# Shaping a minibinder against a TonB family protein

The starting design is a 79-residue minibinder that lays helices and a short strand against a TonB family protein from the Klebsiella/Raoultella group. The target sequence may cover just one domain of that protein.

Target: MPVRISCPSPYYPVSAMANKISGTVTYSAEVNEKGEVTSVDTTGTEIFFRETRSAIRKCKFEPGRPGVARGIIRFRPYQP

Starting design: SPEEELDRLIERLDPRQRENFRHIKREVARLAREAAAAGESPGAVAAQKADLHRKMREAIREILRTGKGPSVDAPGLQQ

Computed backbone of the complex, before any changes:
Amino acid sequence: MPVRISCPSPYYPVSAMANKISGTVTYSAEVNEKGEVTSVDTTGTEIFFRETRSAIRKCKFEPGRPGVARGIIRFRPYQP
Amino acid sequence: SPEEELDRLIERLDPRQRENFRHIKREVARLAREAAAAGESPGAVAAQKADLHRKMREAIREILRTGKGPSVDAPGLQQ
């Protein structure tokens, strides 16, 4: 089980902001022995995939615990 | 100018939303460069950019008025 040190939060995509689109992304990130993300798969709301992959690729994990890190990201046009 | 107004509106946002909209503005510039590289006329590129900047100003004014804006809920990620 990879142990996360840090990850940046994704930005809101231009087209989603312009059209007030909300959605979710489920991601799976492969983490190597050095704690580096080597690949990212995304499912869910496609308009958010690029910003999600960009952010998750910059995550840093503890070395020596390779595997797959999974998560869900919710993109909302407003927050009560 | 409309772009100067956009910059002033961005500066009024809280730090998280300000960073978000500065990123969006950079993405608008990237889209304009890509459209020009794909052969779209300078007039069409300028109109598309202006339209996106107008939507940004509208969104920011709504955020400032209501306190409600786009957000990313990413458990365990830095903000």

The binder's second helix runs along the target's Tyr11, Val14 and Met17 and passes close to its charged Arg50 and Glu51. The third helix touches the target's Ala18. A loop then leads into the strand, where binder Ser71 and Asp73 form backbone hydrogen bonds with target Arg76 and Arg74. Beyond it, the binder's tail lies against the target's N-terminal segment.

All structures here are predicted, and every binding outcome is computed from them, not measured. Each candidate is made from the best design so far and compared with it. Substitutions are always in the binder, and residues belong to the binder unless marked as the target's.

## The loop and the third helix

G69F puts a large aromatic ring in the loop, where Gly69 only grazes the target stretch from Arg76 to Gln79. The substitution is predicted to weaken binding and is dropped. The model cannot place this candidate with confidence, so there are no new contacts to interpret. Glycine allows backbone shapes that other residues resist, and the loop may need that freedom.

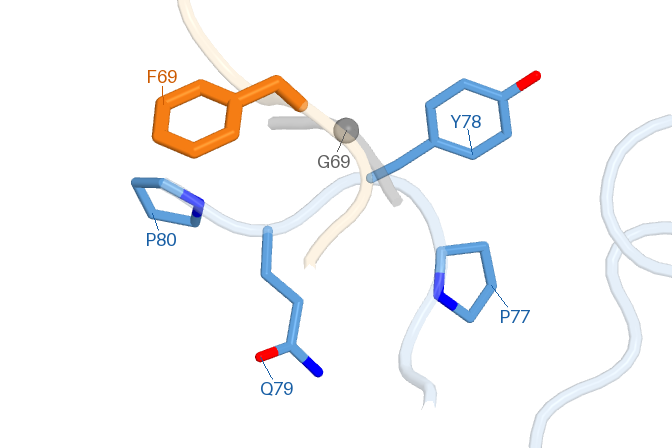
G69F beside target Pro77, Tyr78, Gln79 and Pro80, with the old side chain in gray, the new one in orange and target residues in blue. Throughout, dashed lines are the polar contacts of just the one model drawn; the text counts only contacts that most of the models share.

A59F brings the same ring to the third helix, where Ala59 just brushes target Met17. This candidate outperforms the starting design in silico and is carried forward. Phe59 rests against the target's Met17 and Tyr78, and elsewhere Glu27 gains a salt bridge to target Arg50. The ring probably covers hydrophobic surface that alanine's methyl group is too short to reach.

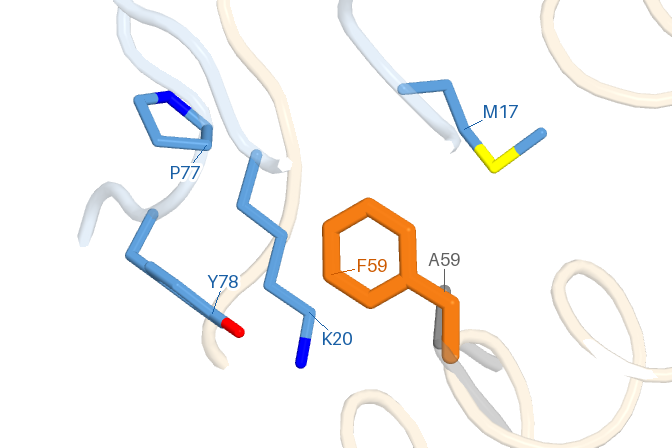
A59F with target Met17, Lys20, Pro77 and Tyr78.

## Valines in the strand and the second helix

In the strand, V72W enlarges a valine that sits against target Pro10 and Phe75. The candidate is less likely to bind, by the model, so Val72 stays. Trp72 keeps both partners and adds target Ser9, which means lost contacts do not explain the result. A compact, nonpolar side chain may simply fit this stretch of strand more comfortably.

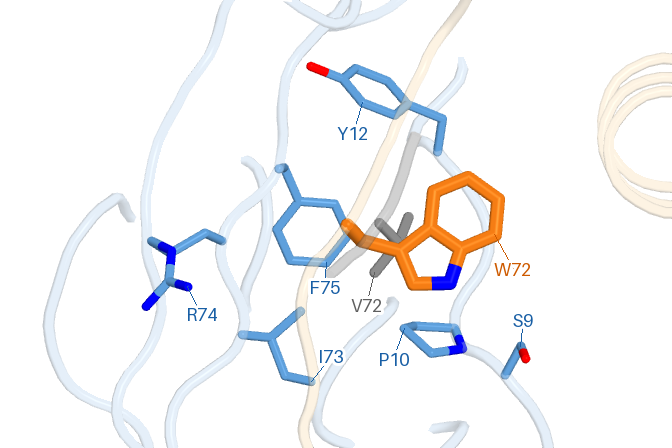
V72W among target Ser9, Pro10, Tyr12 and Ile73 through Phe75.

V28F replaces a second-helix valine that leans on target Val14. It scores far below the best design so far and is discarded. Phe28 finds no lasting contact with the target, while Lys55 loses target Ala18 and Met56 loses target Met17. Both of those binder residues lie in the third helix, suggesting that the bulky ring disturbs how the helices sit together on the target.

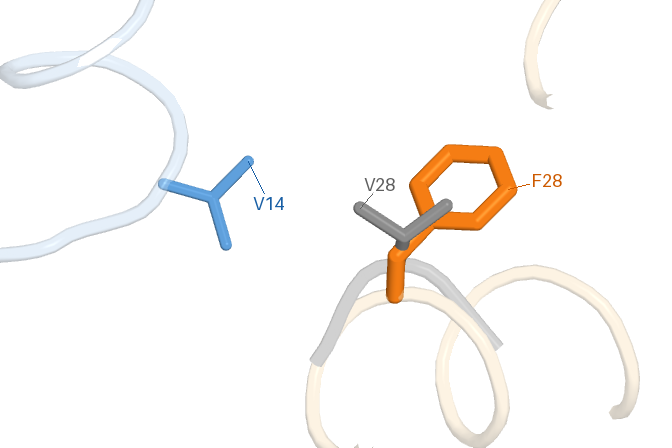
V28F next to target Val14.

## The loop leading into the strand

P70L exchanges a loop proline, which touches target Tyr12, for leucine. It is predicted to boost binding greatly and is kept. Leu70 holds on to target Tyr12 and also reaches the target's Met17 and Pro77, and Phe59 now meets target Pro77 too. A longer hydrophobic side chain probably fills the space among these residues better, perhaps helped by a less constrained backbone.

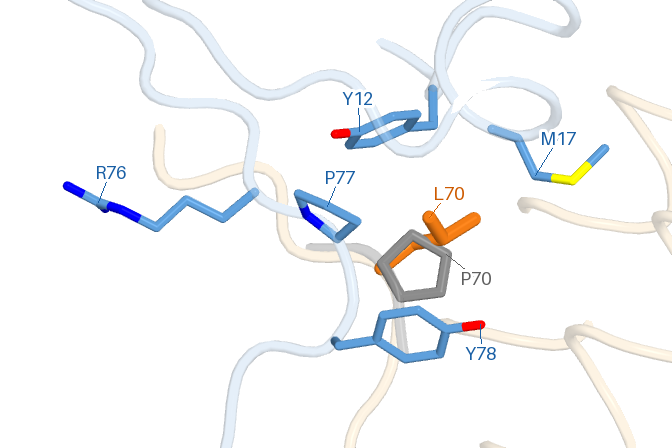
P70L with target Tyr12, Met17, Arg76, Pro77 and Tyr78.

Next door, G69P changes a glycine that by now shares a backbone hydrogen bond with target Gln79. The candidate underperforms by a wide margin in silico, and Gly69 remains. Pro69 lacks that bond and only skims target Pro77, while Phe21 and Leu70 both come away from target Met17. Proline restricts the backbone and has no amide hydrogen to donate. Together with G69F, this suggests that the loop relies on glycine's small size and flexibility.

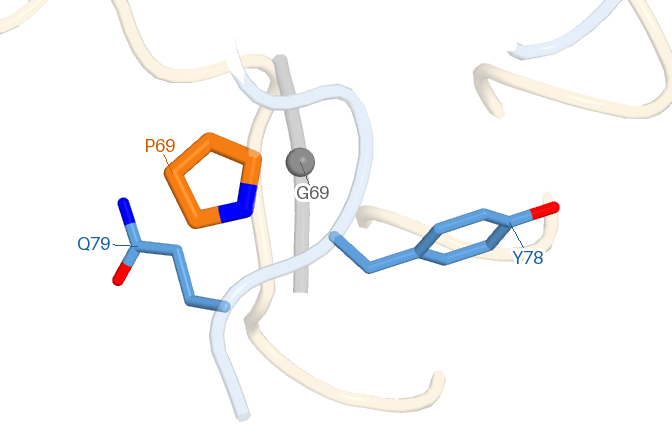
G69P beside target Tyr78 and Gln79.

## Around the target's two ends

One candidate combines N20Q and K68Q. In the second helix, Asn20 hydrogen bonds to the backbone of target Tyr12, and in the loop, Lys68 lies along the target's Tyr78, Gln79 and Pro80. The pair is predicted to strengthen binding, and both substitutions are carried forward.

Gln20 bonds to the target backbone at both Pro10 and Tyr12 and rests on target Tyr11, whereas Gln68 touches only target Gln79. Elsewhere, Val28 and Leu31 gain contact with target Val14 and Leu77 with target Tyr27, though Leu70 loses target Met17. The extra reach of Gln20 is a plausible explanation, but neither substitution is tested alone, so neither can take the credit.

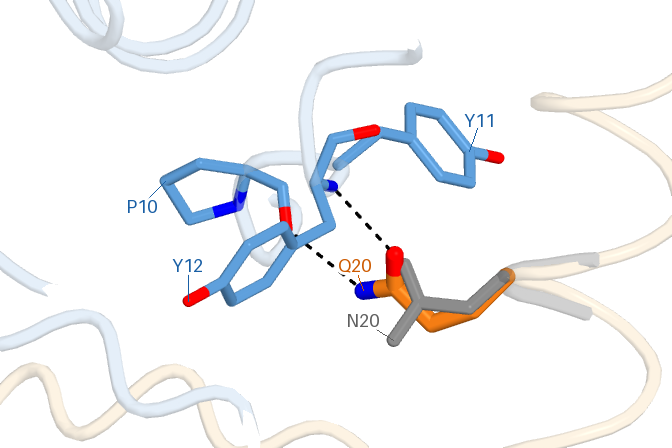
N20Q with target Pro10, Tyr11 and Tyr12.

In the tail, L77W replaces a leucine lying against target Arg4 and Tyr27. The candidate scores about level with the best design so far, and Leu77 stays. Trp77 keeps both partners, hydrogen bonds to target Tyr27 and spreads across a patch that includes the target's Cys7, Pro10, Ile56 and Ile73. The contacts do not explain why this larger footprint brings no predicted gain.

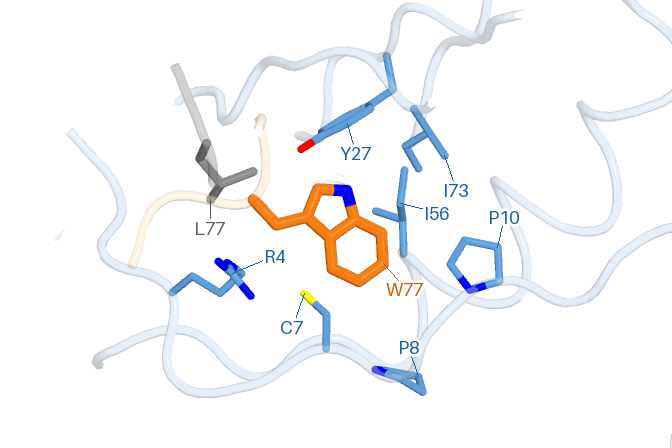
L77W among target Arg4, Cys7, Pro8, Pro10, Tyr27, Ile56 and Ile73.

## Between target Tyr12 and Pro77

L70K introduces a positive charge where Leu70 nestles against target Tyr12 and Pro77. It is predicted to diminish binding sharply and is rejected. The binder shifts on the target, leaving Lys70 against target Gln79. Glu19 no longer presses on target Tyr11, Phe21 leaves target Met17, and His23 loses its hydrogen bond to target Glu51. Burying a charge in leucine's nonpolar site is probably too costly.

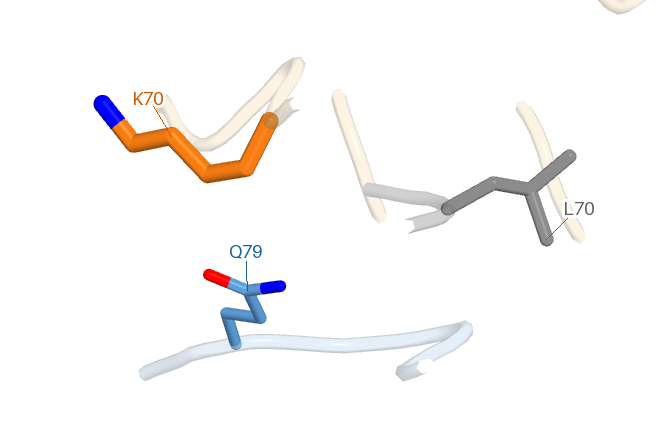
L70K near target Gln79, with the earlier binder superimposed on the new pose.

L70P restores the original proline in place of that same leucine on target Tyr12 and Pro77. The candidate is far less likely to bind, by the model, so leucine is retained. Pro70 still touches both residues. However, Gln20 loses its bond to the backbone of target Pro10 while settling against target Tyr12, and Val28 and Leu31 part from target Val14. Position 70 seems to influence how the second helix sits as well as its own surroundings.

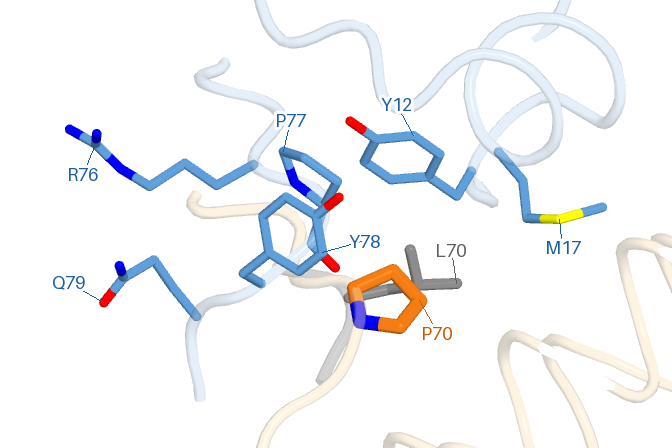
L70P with target Tyr12, Met17 and Arg76 through Gln79.

## Along the second helix and the strand

E27L removes a charge from the second helix. Glu27 touches target Val14 and forms a salt bridge with target Arg50, but it also lies near the like-charged target Glu51. The substitution is predicted to weaken binding greatly and is not kept. Leu27 retains the contact with target Val14 but cannot make the salt bridge. His23 also loses its hold on target Glu51, and Leu31 leaves target Val14. The attraction to the arginine apparently outweighs any repulsion, and it may help position the helix.

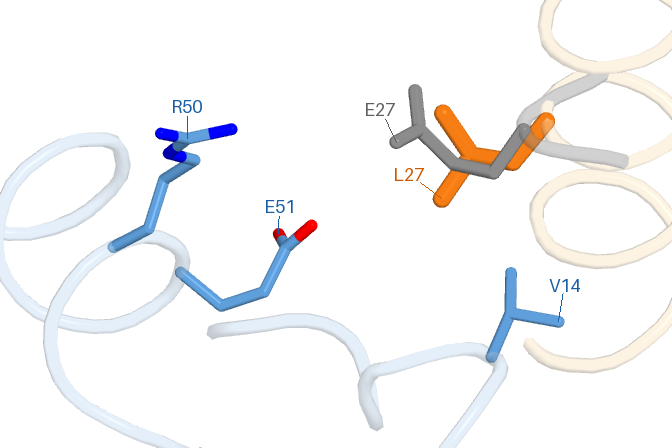
E27L with target Val14, Arg50 and Glu51.

F21M and V72T come together, changing a helix phenylalanine that rests on target Met17 and the strand valine on target Pro10 and Phe75. The candidate underperforms in silico, and both are dropped. Met21 hardly reaches target Met17, while Thr72 keeps valine's partners. Leu70 regains target Met17, but Met56 loses it, and packing is also lost between His23 and target Glu51 and between Val28 and target Val14. The cost could come from losing the aromatic ring, from placing a hydroxyl in a nonpolar site, or from both.

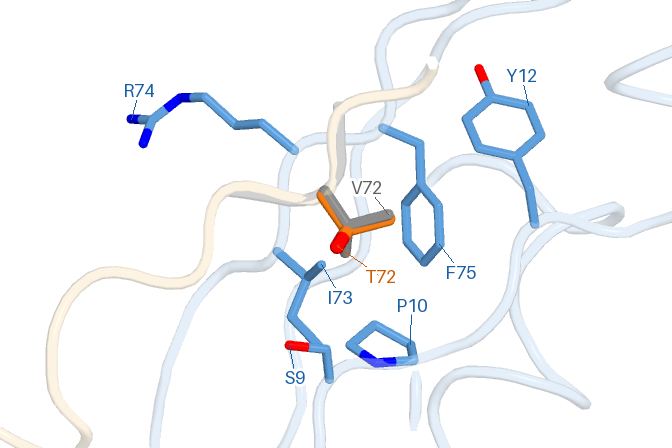
V72T among target Ser9, Pro10, Tyr12 and Ile73 through Phe75.

Another pair, R30Y and D73L, removes two charges. Arg30 in the second helix sits near the similarly positive target Arg50, and Asp73 in the strand pairs through its backbone with target Arg74. Predicted binding is essentially unchanged, and neither substitution is adopted. Tyr30 makes no consistent target contact, Leu73 preserves the backbone bond, and His23 stops packing against target Glu51. Neither charge appears crucial, although opposing effects could be cancelling.

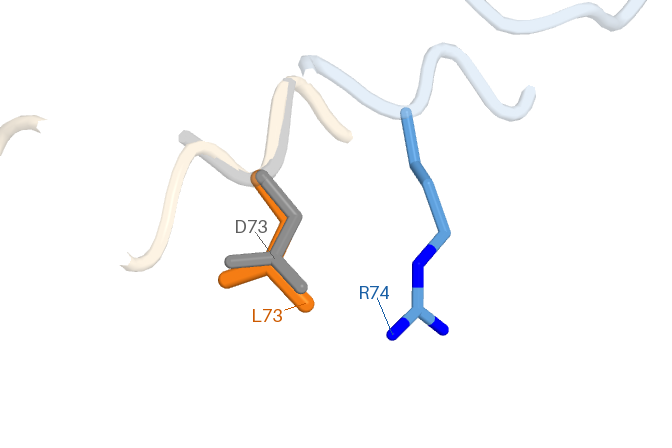
D73L beside target Arg74.

E19D shortens a second-helix glutamate that both leans on target Tyr11 and hydrogen bonds to it. The candidate is about as likely to bind, by the model, and Glu19 stays. Asp19 makes the same interactions, and in the tail Gln78 gains a backbone hydrogen bond to target Arg4. Either acidic side chain seems long enough to serve the tyrosine.

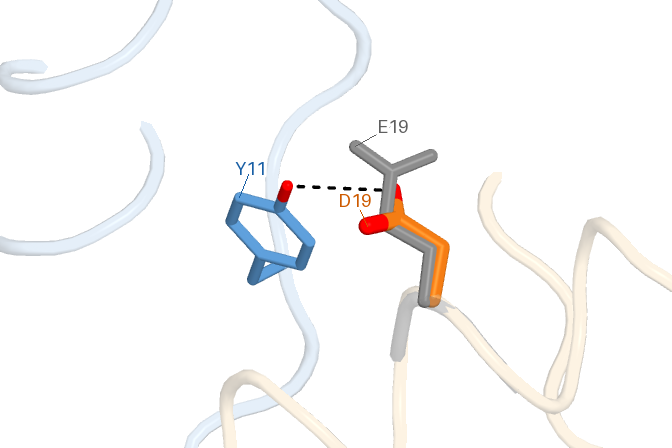
E19D next to target Tyr11.

## Leucines facing target Tyr12 and Val14

L70V tries a shorter hydrophobic residue where Leu70 meets target Tyr12 and Pro77. It scores below the best design so far and is set aside. Val70 touches the same residues, so the contacts alone do not account for the drop. Taken with proline and lysine, the result suggests that this site favors both leucine's reach and its nonpolar character.

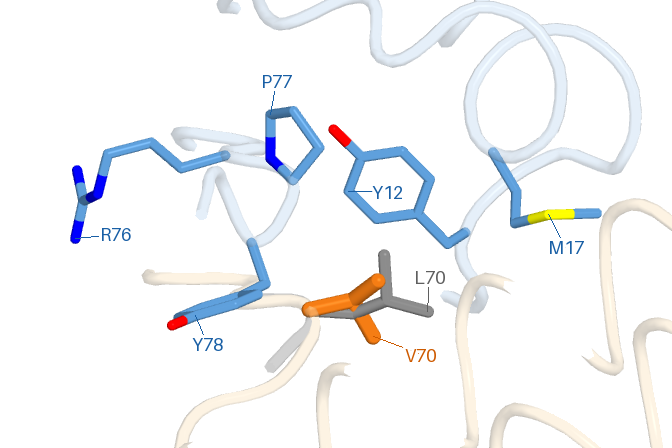
L70V with target Tyr12, Met17, Arg76, Pro77 and Tyr78.

In the second helix, L31Y places an aromatic residue where Leu31 touches target Val14. The candidate performs about the same in silico, so Leu31 remains. Tyr31 maintains that contact, while Leu77 loses target Tyr27. Position 31 appears to have room for a ring, unlike position 28 one turn away, but draws no evident benefit from it.

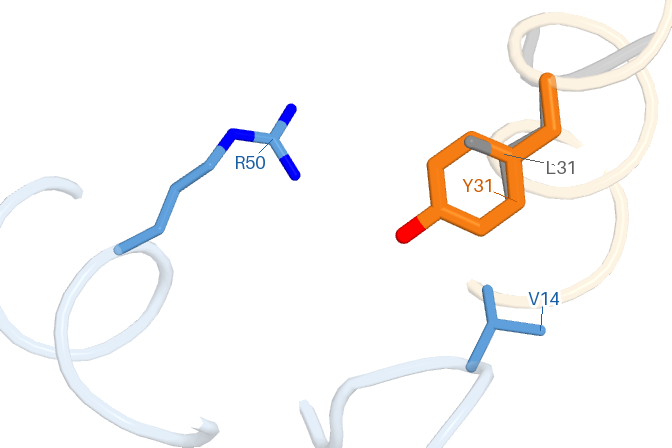
L31Y with target Val14 and Arg50.

## The strand beside target Arg74 and Arg76

D73E lengthens the strand aspartate whose backbone bonds to target Arg74. Predicted binding holds roughly steady, and Asp73 is retained. Glu73 keeps the backbone bond and adds a salt bridge to target Arg76, while Leu77 again loses target Tyr27. Salt bridges exposed to water often contribute little, which may be the case here. As D73L also suggests, this position seems to work mainly through its backbone.

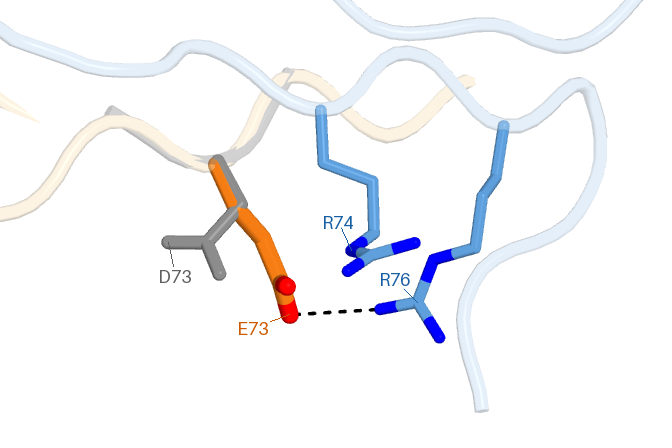
D73E with target Arg74 and Arg76.

## The whole interface

The best design overall carries N20Q, A59F, K68Q and P70L. It scores far above the starting design, and its interface is predicted with confidence.

Final design: SPEEELDRLIERLDPRQREQFRHIKREVARLAREAAAAGESPGAVAAQKADLHRKMREFIREILRTGQGLSVDAPGLQQ

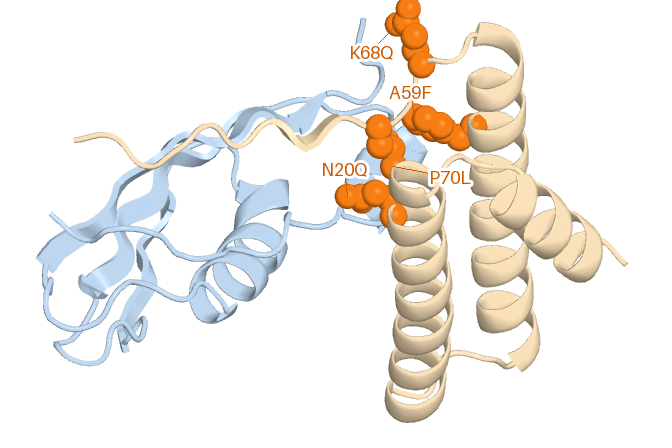
The whole final complex, with the target in pale blue, the binder in pale orange and the side chains changed by N20Q, A59F, K68Q and P70L as orange spheres.

The predictions favor a binder that covers the target's Tyr12, Met17, Pro77 and Tyr78 with well-fitted hydrophobic side chains, above all leucine at binder position 70, along with phenylalanine at 59. They favor glycine at 69 and a strand whose backbone pairs with target Arg74 and Arg76, with a compact valine at 72.

On the second helix, the predictions favor glutamate at 27 opposite target Arg50 and valine at 28 against target Val14. Glutamines at 20 and 68 are supported only as a pair, and the case for Phe21 also rests on a double substitution. Positions 19, 30, 31, 73 and 77 tolerate the replacements tried without a predicted gain.

By the model, the things to avoid are bulky rings at 28, 69 and 72, proline at 69 or 70, lysine or a shorter side chain at 70, and loss of the acid at 27. Extra contacts alone are not enough: the favored side chains fit their own sites while leaving the helices and strand seated on the target.